Biochemist: Which surface of SpoVS, the stage V sporulation protein from the Terrabacteria group, does this minibinder cover?

The target sequence is MENKELQPWELKVSSKSQVNSLAGAIAKVYKQYGKAELITIGAGALNQATKAVARARGFTASSGHNLGIIPVYSQVVIEEEERTTLRLQVVDVKYI

The starting binder is QYSKKEKKKFKKELNKIVKKVEKKAEKKIKKEAKDSDERIEAANEIYGDTKKEIKDFAKKNGVPDVQDALMDAAVIVQKFI

Structure prediction before any mutation:
């Protein structure tokens, strides 16, 4: 088993993740670490992750952040198999 | 309009609500959930219940901003998924 523990700014997303809950977590993590990354496998998880970033903009607008995403291909090991993922790197668009 | 003492009291009460999330998550997500679907469902239920409790507290006491408490609750459940 070669699963790596998540960093504090990394968030697992599933197709069943709720947008409001995930958005709150994104906002908190971004405020704490200056970054957040959403790990998605499949279209359903990507949909919830993207919606959650959109909602998180409401939580962080008062702090002067304008959040966006940079999608990056990656791999994870699940049940001893490598799976291709999309990681959404949450960024403040005024600094890129 | 609230004094410094009243704001501190409200923060303390909101923190009590948020602290319950970790115990619920440890039990229902970490120990009782059998798979990833059950972990996520338990996380959704815990967050939904906690959000309702926080918003009910805010409405009853006229507290205008509970976003920090909501975000704290959200990140706690996310850690157990």
């Amino acid at each position: 088993m070669e699963n790596k523990e998540l960093q504090p700014w990394e968030l697992k997303v599933s197709s069943k993740s709720q947008v409001n809950s995930l958005a709150g977590a994104i906002a908190k993590v971004y405020k704490q670490y200056g970054k957040a990354e959403l790990i998605t496998i499949g279209a359903g998880a990507l949909n919830q992750a993207t919606k959650a970033v959109a909602r998180a903009r409401g939580f962080t607008a008062s702090s002067g952040h304008n959040l966006g995403i940079i999608p990056v291909y990656s791999q994870v090991v699940i049940e001893e198999e490598e799976r291709t993922t999309l990681r959404l790197q949450v960024v403040d668009v005024k600094y890129i | 309009q609230y004094s410094k003492k009243e704001k501190k009291k409200f923060k303390k009460e909101l923190n009590k609500i948020v602290k319950k999330v970790e115990k619920k998550a440890e039990k229902k997500i970490k120990k009782e959930a059998k798979d990833s679907d059950e972990r996520i469902e338990a996380a959704n239920e815990i967050y939904g219940d906690t959000k309702k409790e926080i918003k009910d507290f805010a409405k009853k006491n006229g507290v205008p901003d509970v976003q920090d408490a909501l975000m704290d609750a959200a990140v706690i459940v996310q850690k157990f998924i």

Structural biologist: The binder's second helix meets a target loop carrying K16 and Q18. Its third helix lies across the target's helical residues G24, A25, K28 and F59, and reaches a strand at L11 and K12. Every structure and effect here is a computational prediction, judged at the interface rather than measured.

Biochemist: What does M to V at position 71 of the binder do?

Structural biologist: The methionine rests against target G24, A27, K28 and F59. Predicted binding is greatly reduced. The mutant cannot be placed reliably, perhaps because a short, branched valine cannot span that patch.

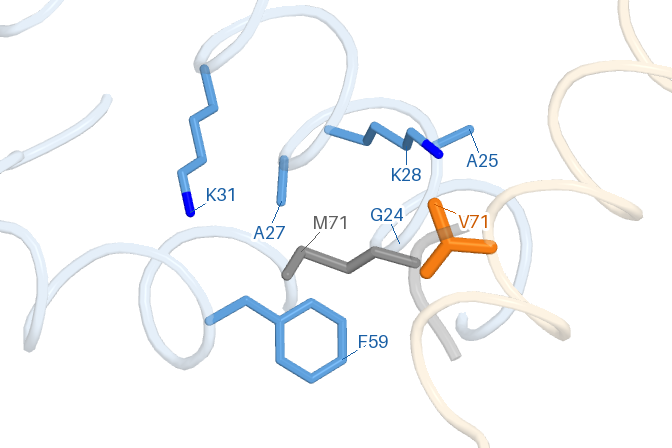
M to V at position 71, with the old side chain gray, the new one orange, and target residues including G24, A27, K28 and F59 blue. Throughout, dashed lines are the polar contacts of just the one model drawn; the text counts only contacts that most of the models share.

Biochemist: And G to N at position 48?

Structural biologist: This second-helix glycine has no lasting target contact. Predicted binding is improved, and the mutant becomes the parent for further substitutions. The new amide hydrogen-bonds to target Q18, which probably explains the gain.

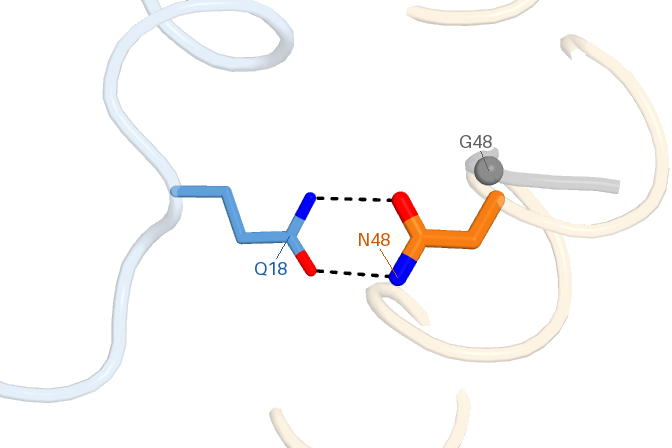
G to N at position 48, beside target Q18.

Biochemist: Next door, D to E at position 49?

Structural biologist: The aspartate has no steady partner on the target. Predicted binding is essentially unchanged, so the parent stays. Glutamate finds no partner either.

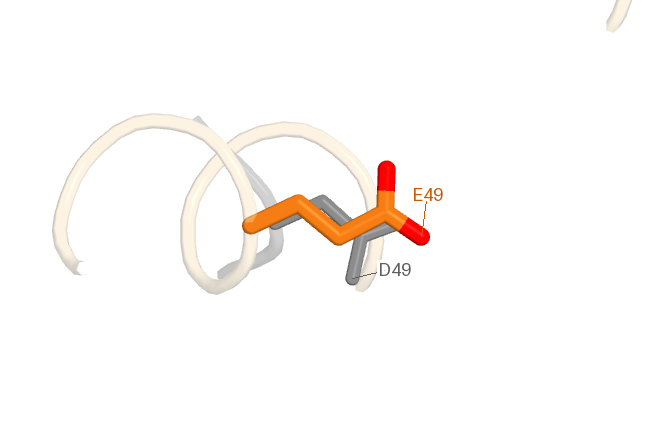
D to E at position 49, with no target residue nearby.

Biochemist: What about I to T at position 40?

Structural biologist: The isoleucine, in the second helix, touches target S14 and K16. Predicted binding is improved, making this the parent. Threonine keeps only the K16 contact; a smaller, polar group may suit this polar loop.

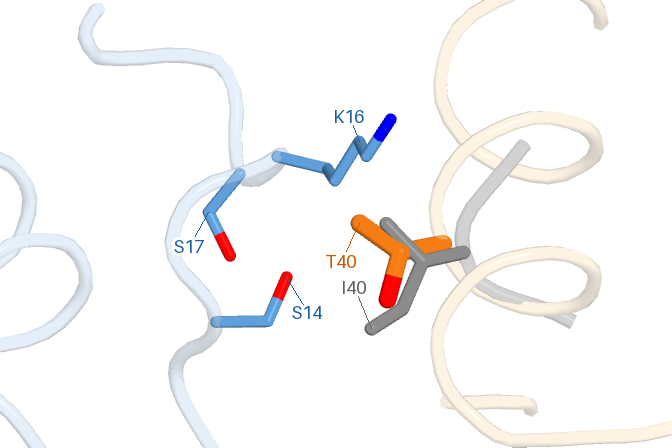
I to T at position 40, near target S14, K16 and S17.

Biochemist: N to D at position 44?

Structural biologist: The asparagine hydrogen-bonds to the target backbone at K16 and leans on Q18. Predicted binding is sharply reduced, and no dependable arrangement emerges. Aspartate lacks the amide's hydrogen-bond donor, a likely cause.

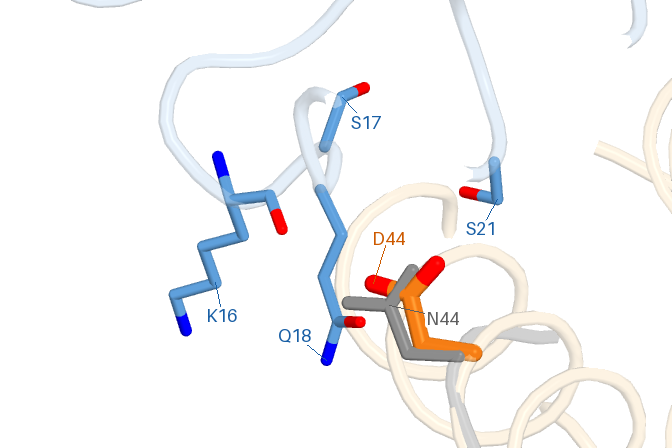
N to D at position 44, near target K16, S17, Q18 and S21.

Biochemist: How does E to R at position 41 fare?

Structural biologist: The glutamate forms a salt bridge with target K16. The substitution reduces predicted binding. Arginine puts a positive charge beside that lysine, presumably turning attraction into repulsion.

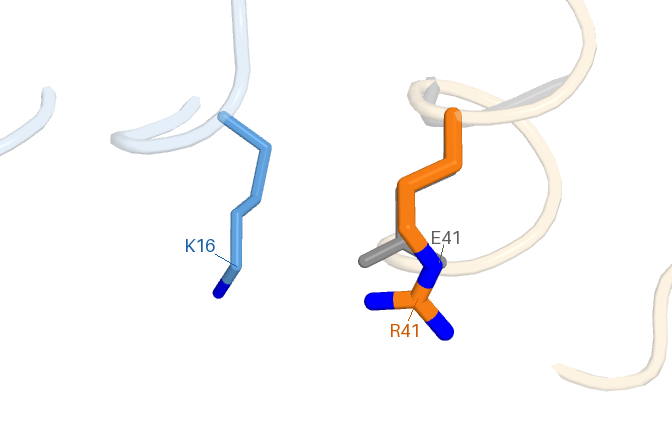
E to R at position 41, beside target K16.

Biochemist: And A to V at position 74?

Structural biologist: This third-helix alanine sits against target S21, G24 and A25. Predicted binding is greatly reduced. Valine loses G24, and contacts shift elsewhere: binder T40 gains a hydrogen bond to target S14, while binder N48 loses its bond to Q18. The extra bulk probably disturbs a close fit between helices.

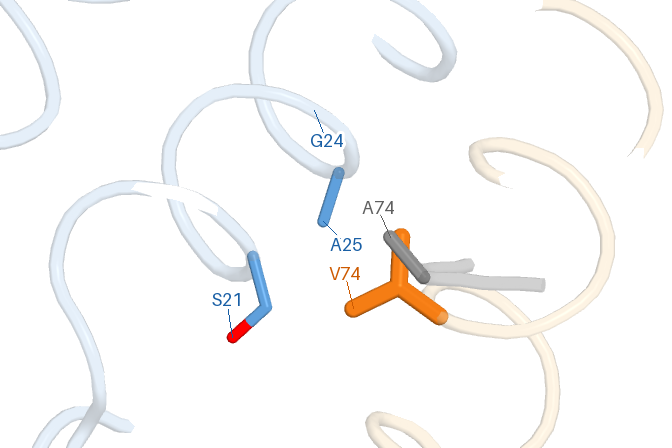
A to V at position 74, with target S21, G24 and A25.

Biochemist: K to R at position 79?

Structural biologist: The lysine makes no persistent target contact. Predicted binding stays about the same, and the parent is kept. Arginine preserves the charge and is equally unengaged.

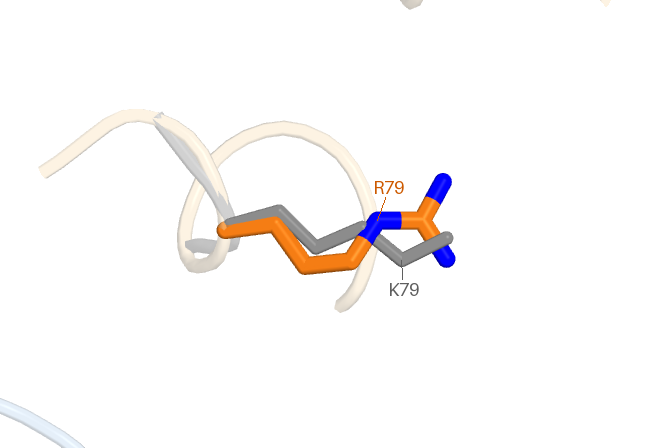
K to R at position 79, with no target residue nearby.

Biochemist: What about combining T to I at position 40, Y to M at position 47, M to L at position 71 and V to F at position 75?

Structural biologist: On the target, the threonine touches K16, the tyrosine S21, the methionine G24 and K28, and the valine A25 and K28. Predicted binding is strongly reduced. Isoleucine adds S14, the new methionine keeps S21, leucine adds F59, and phenylalanine trades A25 for V29. The ring may be too bulky, but no single substitution can be blamed.

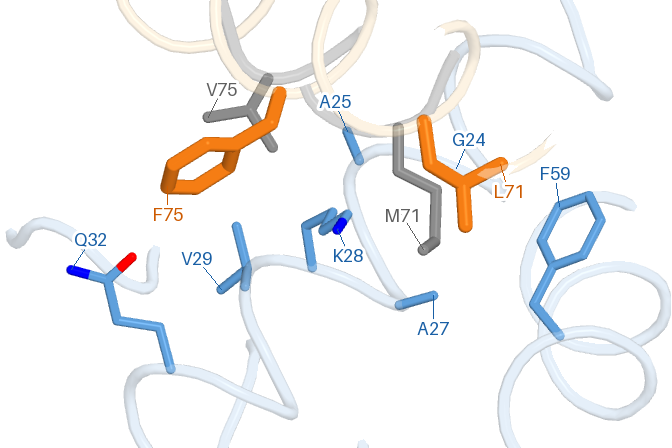
M to L at position 71 and V to F at position 75, near target G24, A25, K28, V29 and F59.

Biochemist: R to W at position 39?

Structural biologist: The arginine lies near target K12, which is also positive. Even so, replacing it reduces predicted binding. Tryptophan makes no steady contact, and the salt bridge from binder E41 to target K16 disappears, though that may not be the cause.

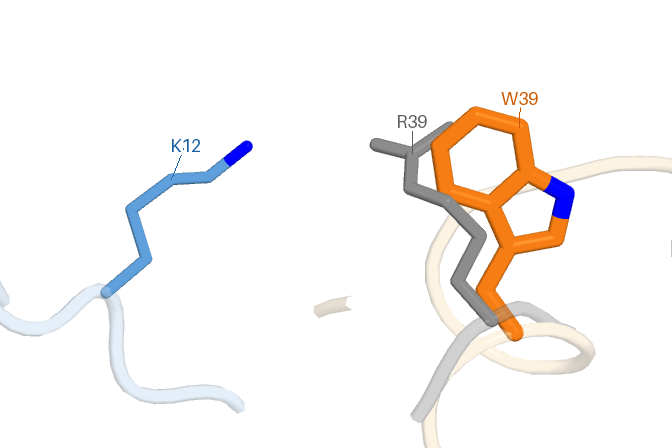
R to W at position 39, with target K12.

Biochemist: And together, D to K at position 37, Y to L at position 47, D to L at position 72 and V to A at position 77?

Structural biologist: In that order, the old residues touch target K16, rest on S21, pair with K28 and graze S21. Predicted binding is greatly reduced. The binder sits differently, with its L47 against target P71 and Y73. Removing two acids facing lysines may contribute, but the effects cannot be separated.

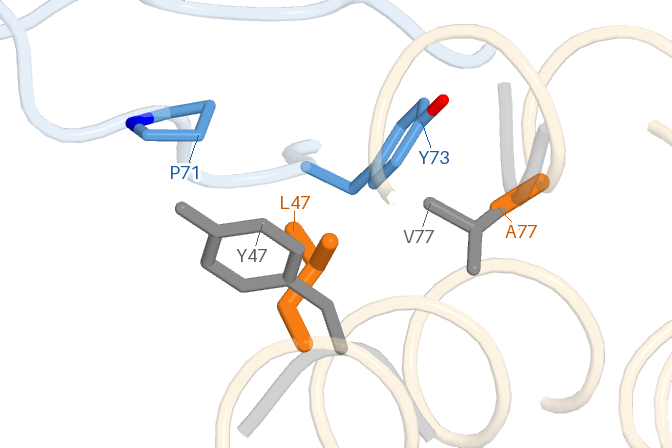
Y to L at position 47 and V to A at position 77, near target P71 and Y73, with the parent overlaid on the mutant's placement.

Biochemist: What does D to S at position 72 do alone?

Structural biologist: The aspartate forms a salt bridge with target K28. Predicted binding is about unchanged, and the parent stays. Serine hydrogen-bonds to that lysine while binder D68 takes over the salt bridge, apparently compensating.

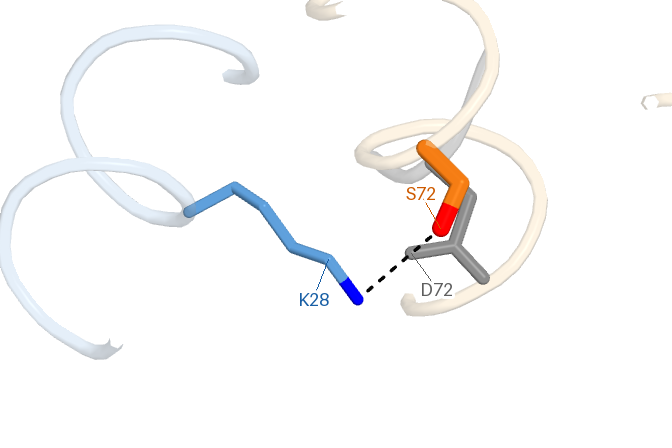
D to S at position 72, beside target K28.

Biochemist: I to A at position 81?

Structural biologist: This terminal residue hydrogen-bonds through its backbone to target K12. Predicted binding is sharply reduced. Alanine only brushes K12, so the larger side chain may help position the backbone.

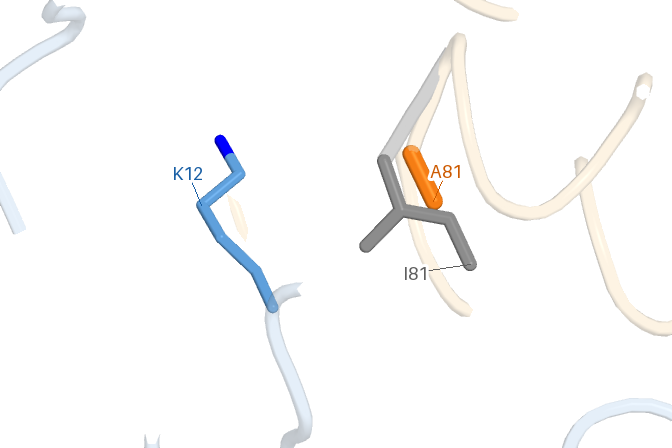
I to A at position 81, with target K12.

Biochemist: How about Q to R at position 78?

Structural biologist: The glutamine contacts target L11 and A25 and hydrogen-bonds to the K12 backbone. There is a large reduction in predicted binding. Arginine keeps that bond and A25 but loses L11, and binder I81 loses its own bond to K12. A longer, positive side chain probably fits poorly here.

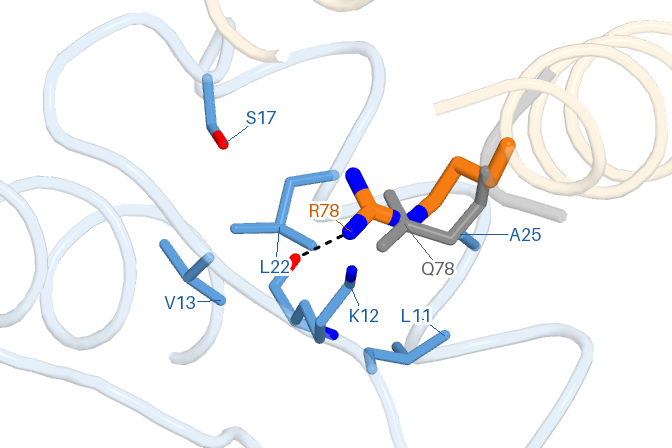
Q to R at position 78, near target L11, K12 and A25.

Biochemist: V to A at position 75?

Structural biologist: The valine lies against target A25 and K28. Predicted binding is improved, and this mutant becomes the parent. Alanine touches only K28; its smaller size and preference for helices may let the surfaces settle together.

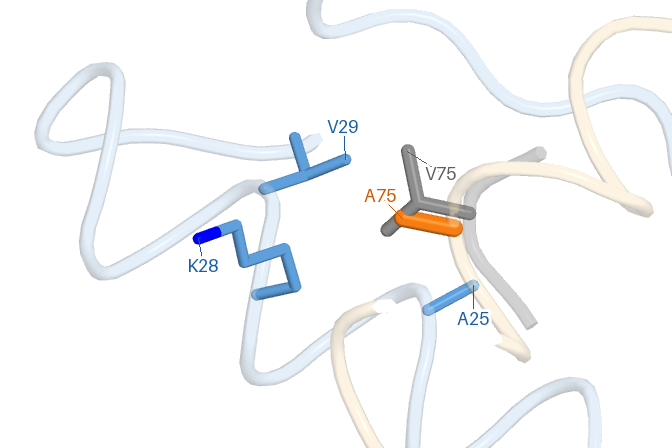
V to A at position 75, with target A25, K28 and V29.

Biochemist: And E to A at position 45?

Structural biologist: The glutamate has no regular target contact. The substitution leaves predicted binding much the same and is not kept. Alanine does not engage the target either.

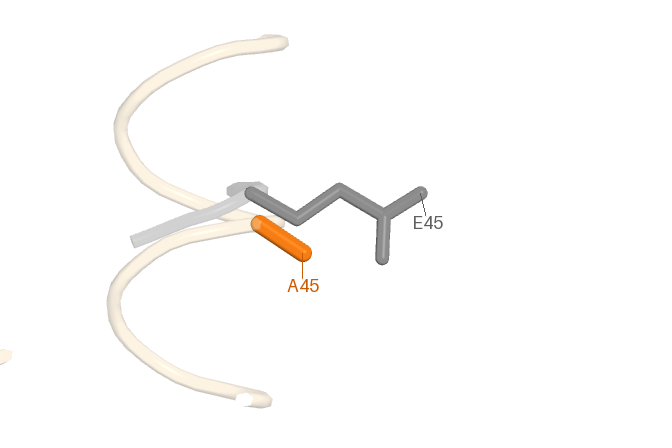
E to A at position 45, with no target residue nearby.

Biochemist: What of K to G at position 30, D to E at position 49, Q to D at position 67 and K to R at position 79 together?

Structural biologist: Only the glutamine steadily touches the target, at F59. Predicted binding is improved, and all four are carried forward. Aspartate still meets F59, while binder E41 loses its salt bridge, so the contacts do not explain the gain. The substitutions at 49 and 79 are neutral alone, and those at 67 and at 30, in the first helix, are never isolated.

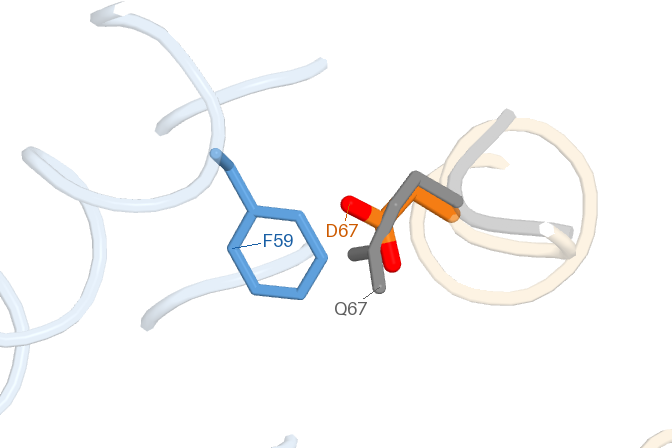
Q to D at position 67, beside target F59.

Biochemist: Q to H at position 78?

Structural biologist: The glutamine still holds target L11, A25 and the K12 backbone. Predicted binding is reduced. Histidine lies against target S21, L22 and A25, and binder E41 regains its salt bridge. Like arginine, histidine loses L11, suggesting that the grip on this strand matters.

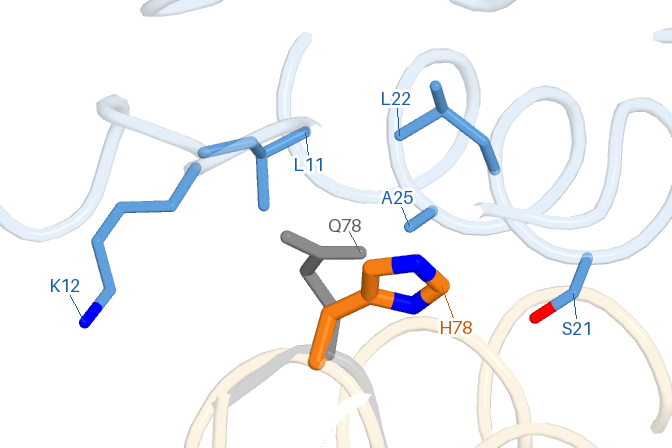
Q to H at position 78, near target L11, K12, S21, L22 and A25.

Biochemist: And D to P at position 37, N to L at position 48, A to V at position 74 and I to V at position 81 together?

Structural biologist: The old residues meet, respectively, target K16, Q18, the patch around G24, and K12. Predicted binding is greatly reduced, with no trustworthy placement. Valine at 74 is damaging alone, and leucine's side chain cannot hydrogen-bond to Q18, but each one's share is unknown.

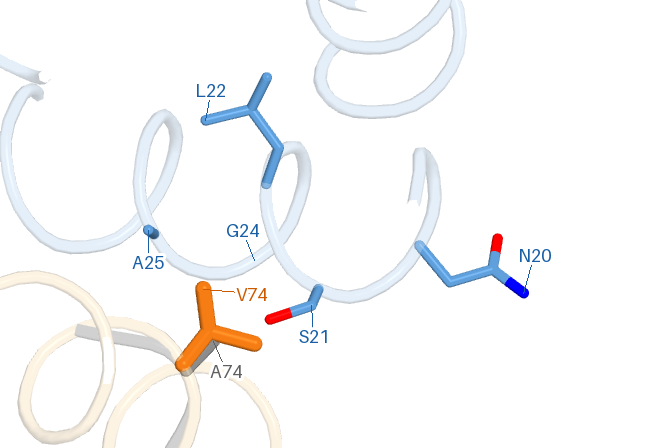
A to V at position 74, near target S21, G24 and A25, with the mutant overlaid on the parent's placement.

Biochemist: Which design comes out best overall?

Structural biologist: The parent carrying G30, T40, N48, E49, D67, A75 and R79. Its predicted binding is greatly improved over the start, and its interface is confidently modelled.

Its sequence is QYSKKEKKKFKKELNKIVKKVEKKAEKKIGKEAKDSDERTEAANEIYNETKKEIKDFAKKNGVPDVDDALMDAAAIVQRFI

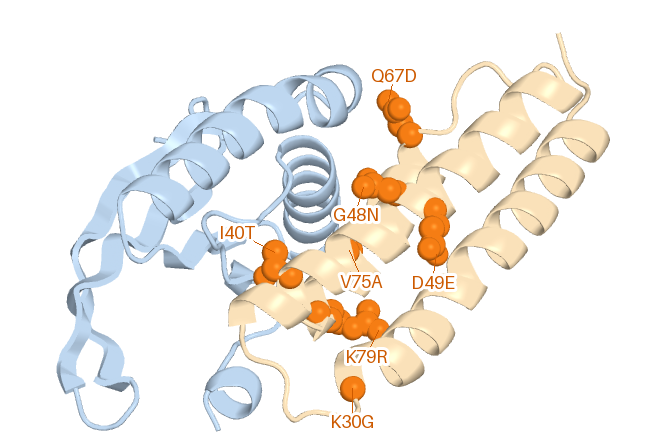
The whole final complex, with the target pale blue, the binder pale orange and side chains that differ from the start as orange spheres.

Biochemist: So what does this target want from a binder?

Structural biologist: Against the target's K16 and Q18 loop, the predictions favor polar side chains: threonine at binder position 40 and hydrogen-bonding asparagines at 44 and 48. Against the target's helices, they favor a long, flexible methionine at 71 and small alanines at 74 and 75. At the strand, they favor glutamine at 78 and isoleucine at 81, both hydrogen-bonded to target K12. Position 72 accepts aspartate or serine, perhaps provided some acid pairs with target K28, and 45, 49 and 79 tolerate the substitutions tried.

The predictions argue against valine at 71, added bulk at 74 and probably 75, arginine at 41, aspartate at 44, tryptophan at 39, arginine or histidine at 78, and trimming 81 to alanine.